Nanobody substitutions against a macro domain-containing protein

The target was a macro domain-containing protein from Gnathostomata.

Target sequence: DISSMNEKITYVKGDLFACPKTDSLAHCISEDCRMGAGIAVLFKKKFGGVQELLNQQKKSGEVAVLKRDGRYIYYLITKKRASHKPTYENLQKSLEAMKSHCLKNGVTDLSMPRQGNPGS

Starting nanobody: EVQLVESGGRLVRTGGSLRLSCAASGDTFRIDLMGWFRQAPGKEREVVAEIKTGSGSTWHADFVKGRFTISRDNAKNTVYLQMNSLKPEDTAVYYCAAMAPISPTHLRFHWGQGTQVTVSS

The two are predicted to dock like this:
Amino acid sequence: DISSMNEKITYVKGDLFACPKTDSLAHCISEDCRMGAGIAVLFKKKFGGVQELLNQQKKSGEVAVLKRDGRYIYYLITKKRASHKPTYENLQKSLEAMKSHCLKNGVTDLSMPRQGNPGS
Amino acid sequence: EVQLVESGGRLVRTGGSLRLSCAASGDTFRIDLMGWFRQAPGKEREVVAEIKTGSGSTWHADFVKGRFTISRDNAKNTVYLQMNSLKPEDTAVYYCAAMAPISPTHLRFHWGQGTQVTVSS
């Protein structure tokens, strides 16, 4: 049902990118920065910067960051390869690293997708 | 909306002690992380200590370990920074900050106006 799928895709996209343009954003990726599926494809299209992210050499449990349009885009590193499953421990560690960066850099609002949230 | 008001900053001598307070008011029940940050003139803001309001777990930056202790009084919605063995390098404006999850997809951060700590030799 293509009509239903289009509504679901638009709704998910609209929720994240309907936030104020001043909000910093976050989502999860792997250490290889492949961004080949899901919402990560939209982040790659909108913000680019794959080589910039790879150069940061972040490991699982850390966070990579791009600055775009006066705000920060956070890439929570939750697994080693795109094909692996993330762990709650690595998600929690990367969230803490992100929160610290937000506080250090004066971020006031952060928006992120629901997926991959282990009950923080 | 959340308001954070810091107090307790003043001039102290090297080796002295000082306790900073941060009173939170407004819609504070959503706050799940609070912290202290500092900024010296011409330097970038740096994190000093953080406390999770639910569990009480704390974290302290290496440069203050053993000297500074963050704590919280739930009844007063107040977070403290006990500062011992102060050094001239600790001179800065100290800011209180709080993070509140507004929804499963939105985090909001709040900042106070700061309190000046000056450590003289």

All structures and effects on binding described here were predicted by computation, not measured.

The first step changed arginine 108 to methionine in the binder's CDR3 (residues are numbered sequentially along each chain). The arginine lay against target Asp109 and formed a salt bridge with it. The substitution was predicted to be very harmful, and the starting design remained the parent sequence. The variant had no reliable placement, probably because methionine offers length but no charge to pair with the aspartate.

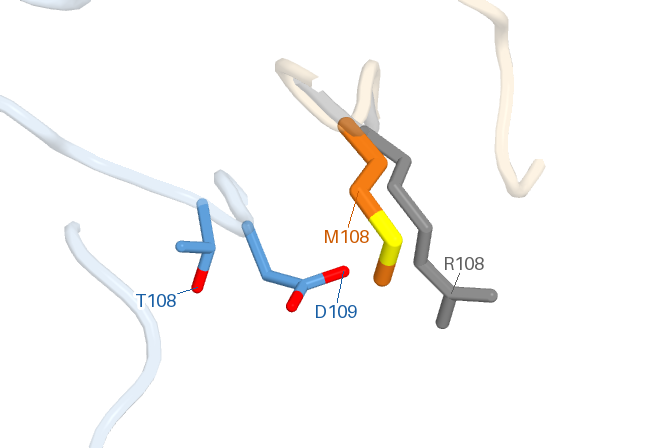
Arginine 108 to methionine beside target Thr108 and Asp109, with the old side chain gray, the new one orange and target residues blue. Only one of the repeated predictions is pictured each time, with dashes for its possible hydrogen bonds; the text goes by what most predictions agree on, which may be fewer bonds.

Step two combined leucine 33 to tyrosine, glutamate 50 to aspartate and leucine 107 to phenylalanine. Leu33 touched target Lys99, Glu50 sat near the like-charged target Glu96, and Leu107 rested on target Leu110 and Met112, sharing a backbone hydrogen bond with the former. The variant came out behind in the prediction. Its contacts were uncertain, though a rigid ring at 107 may have fitted less well than leucine.

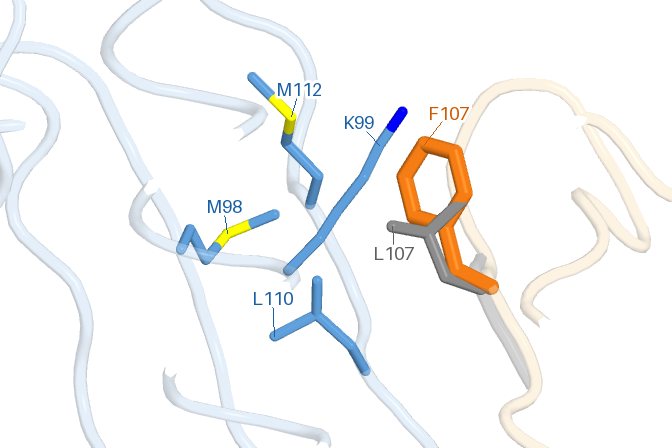
Leucine 107 to phenylalanine among target Met98, Lys99, Leu110 and Met112.

Next came glutamate 50 to glutamine, alanine 97 to leucine and phenylalanine 109 to tyrosine. Glu50 was near target Glu96, Ala97 grazed target Leu103, and Phe109 nestled among target Cys102, Leu103, Val107 and Thr108. The modelled interface deteriorated, leaving no dependable pose. Extra bulk or a hydroxyl in this largely nonpolar patch may have outweighed any relief of charge repulsion.

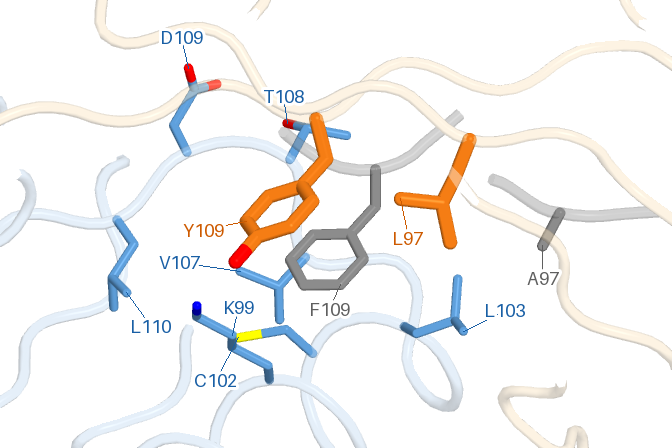
Phenylalanine 109 to tyrosine and alanine 97 to leucine near target Cys102, Leu103 and Val107.

Step four changed leucine 33 to tyrosine in CDR1, threonine 53 to isoleucine in CDR2 and methionine 99 to serine in CDR3. Leu33 and Met99 both leaned on target Lys99, while Thr53 made no consistent contact. The combination was predicted to be beneficial and became the parent sequence.

Tyr33 now lay against target Glu96 and Leu103, Ser99 only brushed target Lys99, and Ile53 stayed out of the interface. Binder Asp32 gained a salt bridge to target Lys99, and binder Lys52 settled against target Glu96. Binder Glu50 exchanged its unfavorable approach to that glutamate for a hydrogen bond to target Ser100. The smaller serine may have let these polar groups align along the target helix, but no substitution could be credited alone.

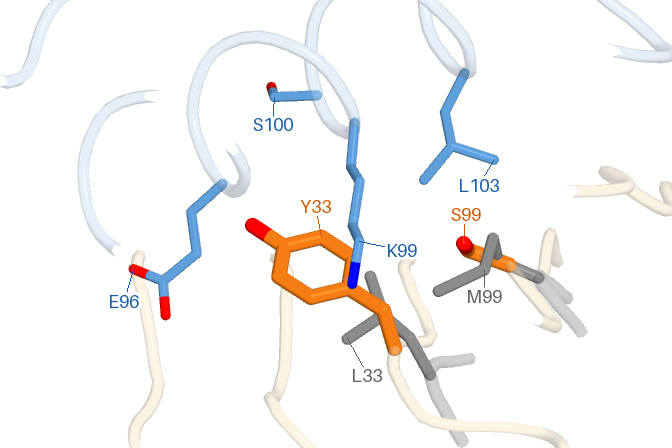
Leucine 33 to tyrosine and methionine 99 to serine beside target Glu96, Lys99, Ser100 and Leu103.

Step five changed threonine 105 to aspartate, arginine 108 to histidine and phenylalanine 109 to asparagine, all in CDR3. Thr105 touched target Met112 and Arg114, Arg108 paired with target Asp109, and Phe109 covered the patch around target Leu103. The result was far inferior by the score and could not be placed confidently. Losing both a positive charge and a hydrophobic anchor was a plausible cause.

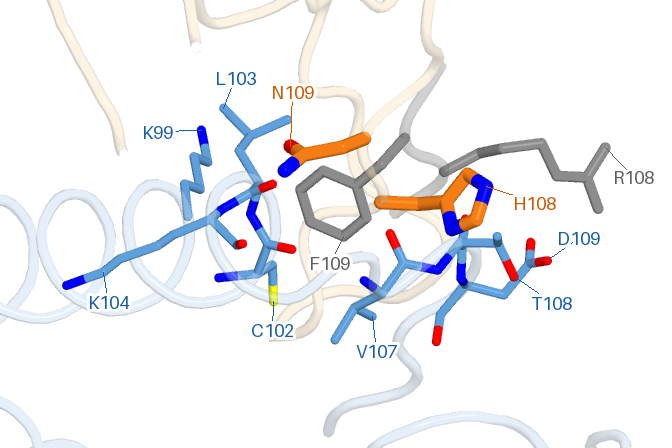
Phenylalanine 109 to asparagine and arginine 108 to histidine near target Leu103, Val107 and Asp109.

Phenylalanine 109 to glutamate was then tried alone. In the parent sequence, Phe109 contacted target Lys99, Cys102, Leu103, Val107 and Thr108, with a backbone hydrogen bond to the last. The modelled interface deteriorated sharply, and no trustworthy pose emerged. A carboxylate is costly to remove from water, and even with a lysine nearby it apparently could not replace the ring.

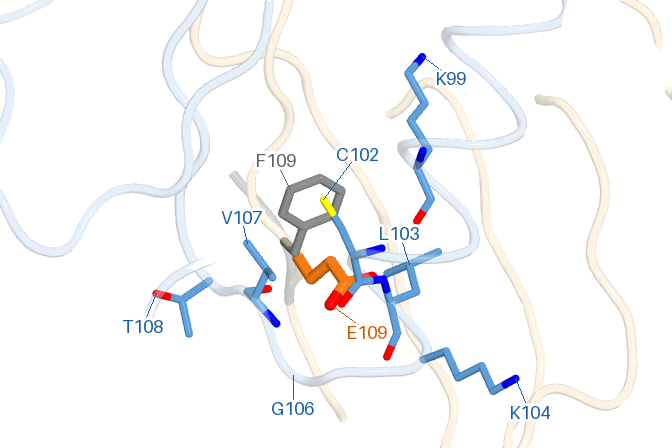
Phenylalanine 109 to glutamate among target Lys99, Cys102, Leu103 and Val107.

Step seven paired glutamate 50 to leucine with phenylalanine 109 to threonine. Glu50 hydrogen-bonded to target Ser100, and Phe109 spanned the target helix and the loop after it. This pair came out far behind in the prediction, with its contacts unresolved. Leucine's side chain cannot make the hydrogen bond, and threonine was probably too small to fill the ring's place.

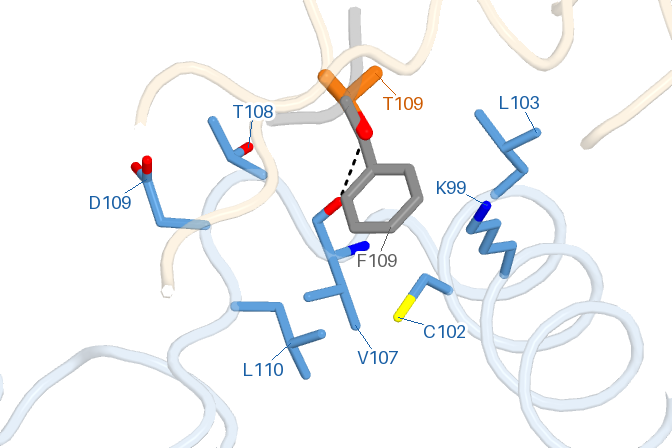
Phenylalanine 109 to threonine near target Cys102, Leu103, Val107 and Thr108.

Aspartate 32 to leucine, leucine 107 to phenylalanine and phenylalanine 109 to proline followed. Asp32 formed a salt bridge with target Lys99, Leu107 touched target Lys99, Leu110 and Met112, and Phe109 held its patch and its backbone bond to target Thr108. The set was predicted to be strongly deleterious and gave no reliable complex. Besides removing a charge and a ring, it introduced proline, which lacks an amide hydrogen and may have disrupted the backbone pairing.

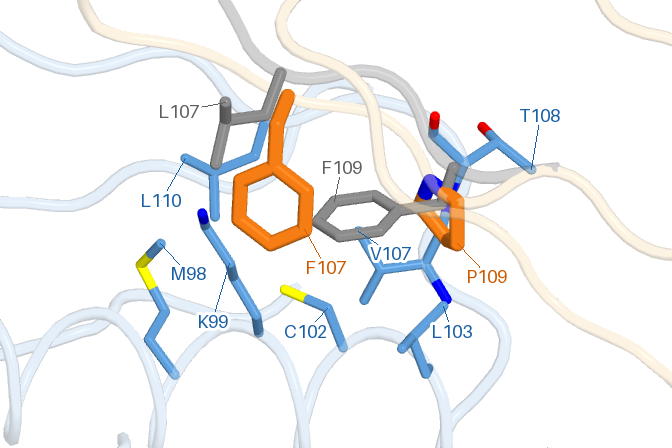
Leucine 107 to phenylalanine and phenylalanine 109 to proline near target Lys99, Leu103, Thr108 and Leu110.

Step nine changed methionine 34 to valine and alanine 97 to glycine. Met34 had no lasting contact with the target, and Ala97 just reached target Leu103. The modelled interface improved, and both substitutions were carried forward. Neither new residue added a contact, but binder Val47, in the framework, now met target Lys104, and binder Ser99 sat more firmly against target Lys99. The effect was presumably indirect, perhaps a small resettling of the loops.

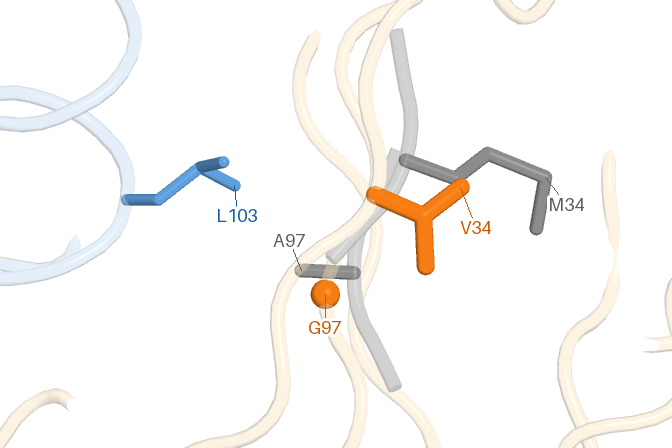
Alanine 97 to glycine and methionine 34 to valine, shown with target Leu103.

Step ten tried lysine 52 to histidine with serine 99 to methionine. Lys52 lay against target Glu96 in a salt bridge, and Ser99 touched target Lys99. The pair was predicted to be about neutral, and the parent sequence was kept. In a shifted pose, His52 hydrogen-bonded to target Glu96, Met99 reached target Cys102 and Val107, and binder Tyr33 met target Ser100. However, binder Asp32 approached the like-charged target Glu96, and binder Phe37, Thr105 and Phe109 each lost some packing. Gains and losses seemed to cancel.

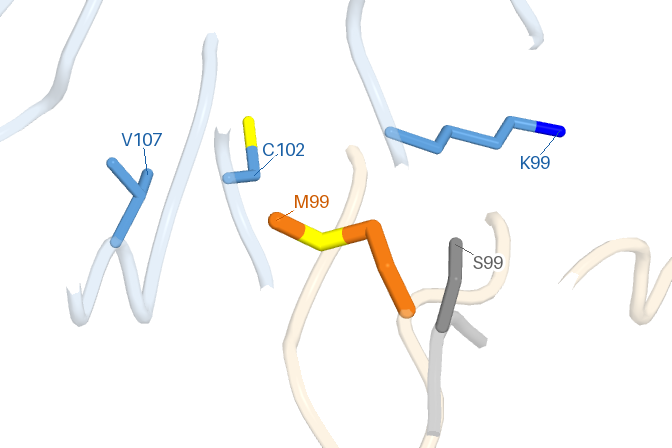
Serine 99 to methionine beside target Lys99, Cys102 and Val107.

The next step combined tyrosine 33 to histidine, glycine 97 to asparagine and threonine 105 to valine. Tyr33 covered target Glu96, Lys99 and Leu103, Gly97 skimmed that leucine, and Thr105 touched target Met112 and Arg114, with a backbone bond to the methionine. The variant was predicted to be much inferior, and its placement was uncertain. Crowding at 97 or a smaller ring at 33 could have contributed, but the contacts did not identify a cause.

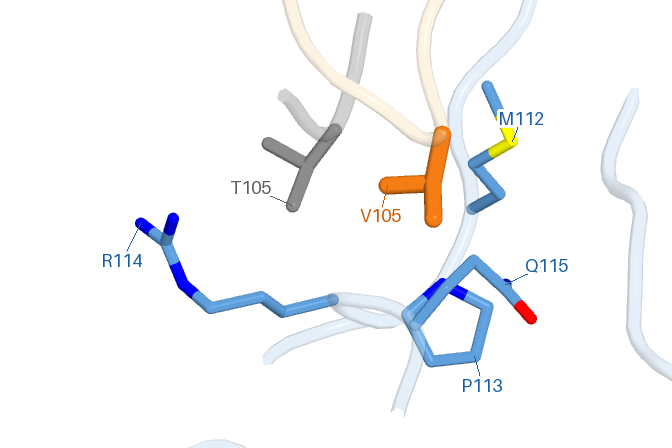
Threonine 105 to valine beside target Met112, Pro113 and Arg114.

Step twelve changed aspartate 32 to glycine, lysine 52 to arginine and serine 99 to asparagine. Asp32 and Ser99 both engaged target Lys99, while Lys52 paired with target Glu96. Together they were predicted to be very harmful. No convincing pose was found; since arginine preserves the charge at 52, its bulk or the missing Asp32 salt bridge were possible reasons.

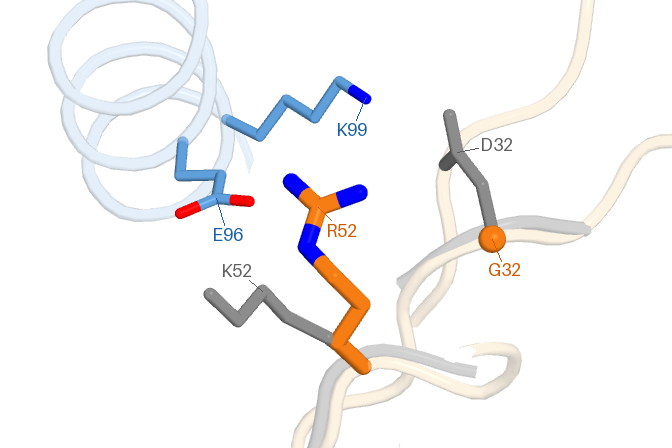
Lysine 52 to arginine and aspartate 32 to glycine near target Glu96 and Lys99.

Step thirteen changed only lysine 52 to asparagine, replacing the CDR2 residue that formed a salt bridge with target Glu96. It came out far ahead in the prediction and became the parent sequence. Asn52 hydrogen-bonded to the same glutamate. Binder Trp111, in the framework, gained a hydrogen bond to the backbone of target Leu103 and contact with target Gly106 and Thr108, although binder Tyr33 lost touch with that leucine. The shorter side chain may have let the nanobody seat more snugly while still giving the glutamate a partner.

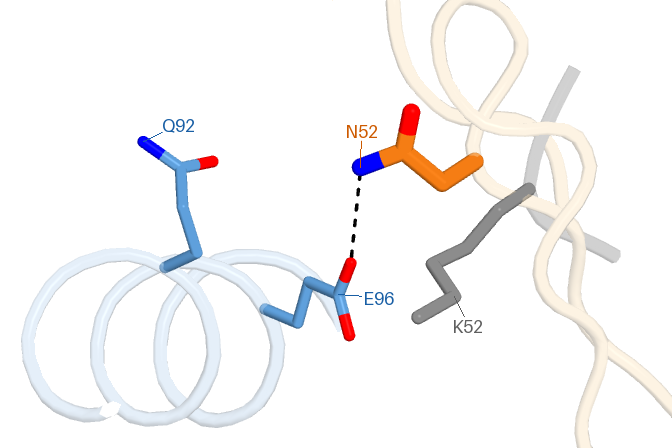
Lysine 52 to asparagine beside target Gln92 and Glu96.

Step fourteen combined tyrosine 33 to leucine, asparagine 52 to lysine and serine 99 to methionine. Tyr33 touched target Glu96 and Lys99, Asn52 bonded to the former, and Ser99 rested on the latter. With these starting residues restored, the modelled interface deteriorated greatly. Leu33 touched target Leu103, Lys52 regained its salt bridge, and Met99 met target Lys99. Binder Asp32, however, lost its salt bridge, and binder Val47 and Glu50 lost packing against target Lys104 and Ser100, respectively. This fitted the idea that long side chains at 52 and 99 hindered close seating.

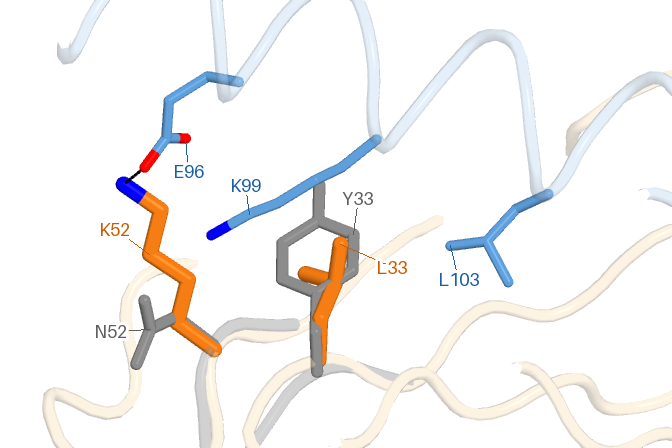
Tyrosine 33 to leucine and asparagine 52 to lysine near target Glu96, Lys99 and Leu103.

Step fifteen paired glutamate 50 to lysine with serine 99 to glycine. Glu50 touched and hydrogen-bonded to target Ser100, and Ser99 lay against target Lys99. The variant was far inferior by the score and had no well-defined pose. Any attraction between the new lysine and target Glu96 was apparently insufficient, perhaps because the hydrogen bond was lost or glycine loosened CDR3.

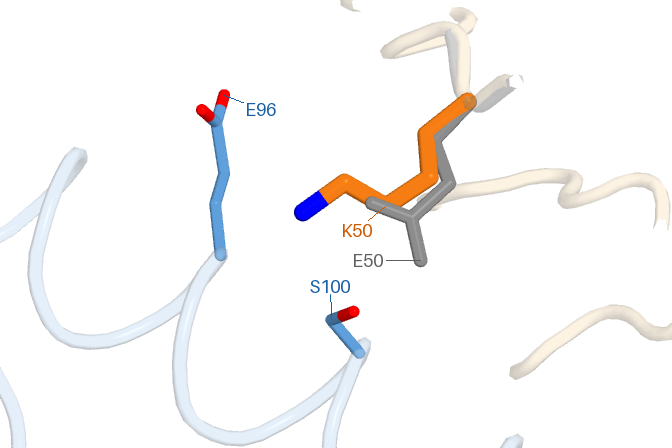
Glutamate 50 to lysine beside target Glu96 and Ser100.

The best design was that of step thirteen, with a confidently modelled interface predicted to be far superior to the starting one. It carried forward Tyr33, Val34, Asn52, Ile53, Gly97 and Ser99.

Final nanobody: EVQLVESGGRLVRTGGSLRLSCAASGDTFRIDYVGWFRQAPGKEREVVAEINIGSGSTWHADFVKGRFTISRDNAKNTVYLQMNSLKPEDTAVYYCGASAPISPTHLRFHWGQGTQVTVSS

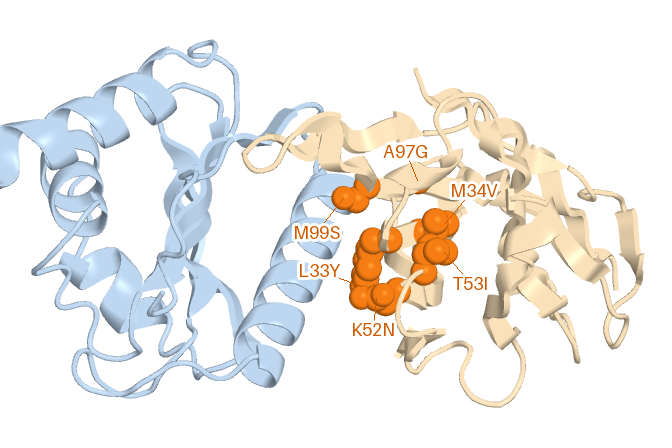
The whole final complex, with the target pale blue, the binder pale orange and side chains that differ from the start as orange spheres.

The predictions favored a binder whose CDR3 paired backbone to backbone with the target, joining binder positions 105, 107 and 109 to target Met112, Leu110 and Thr108. Along this stretch they favored leucine at 107 and phenylalanine at 109 for hydrophobic packing, with binder His106 and a positively charged Arg108 facing target Asp109. The binder's framework residues Phe37, Val47 and Trp111 added cover around target Leu103 and Lys104.

Against the target helix, the favored arrangement was an acid at 32 for target Lys99, tyrosine at 33, glutamate at 50 for target Ser100, a short neutral hydrogen-bonding residue at 52 for target Glu96, and small residues at 97 and 99. Single substitutions argued against methionine at 108, glutamate at 109 and lysine at 52, despite its salt bridge. Combined substitutions suggested, less certainly, avoiding other replacements at 109, a ring at 107, bulk at 97 and loss of the acid at 32.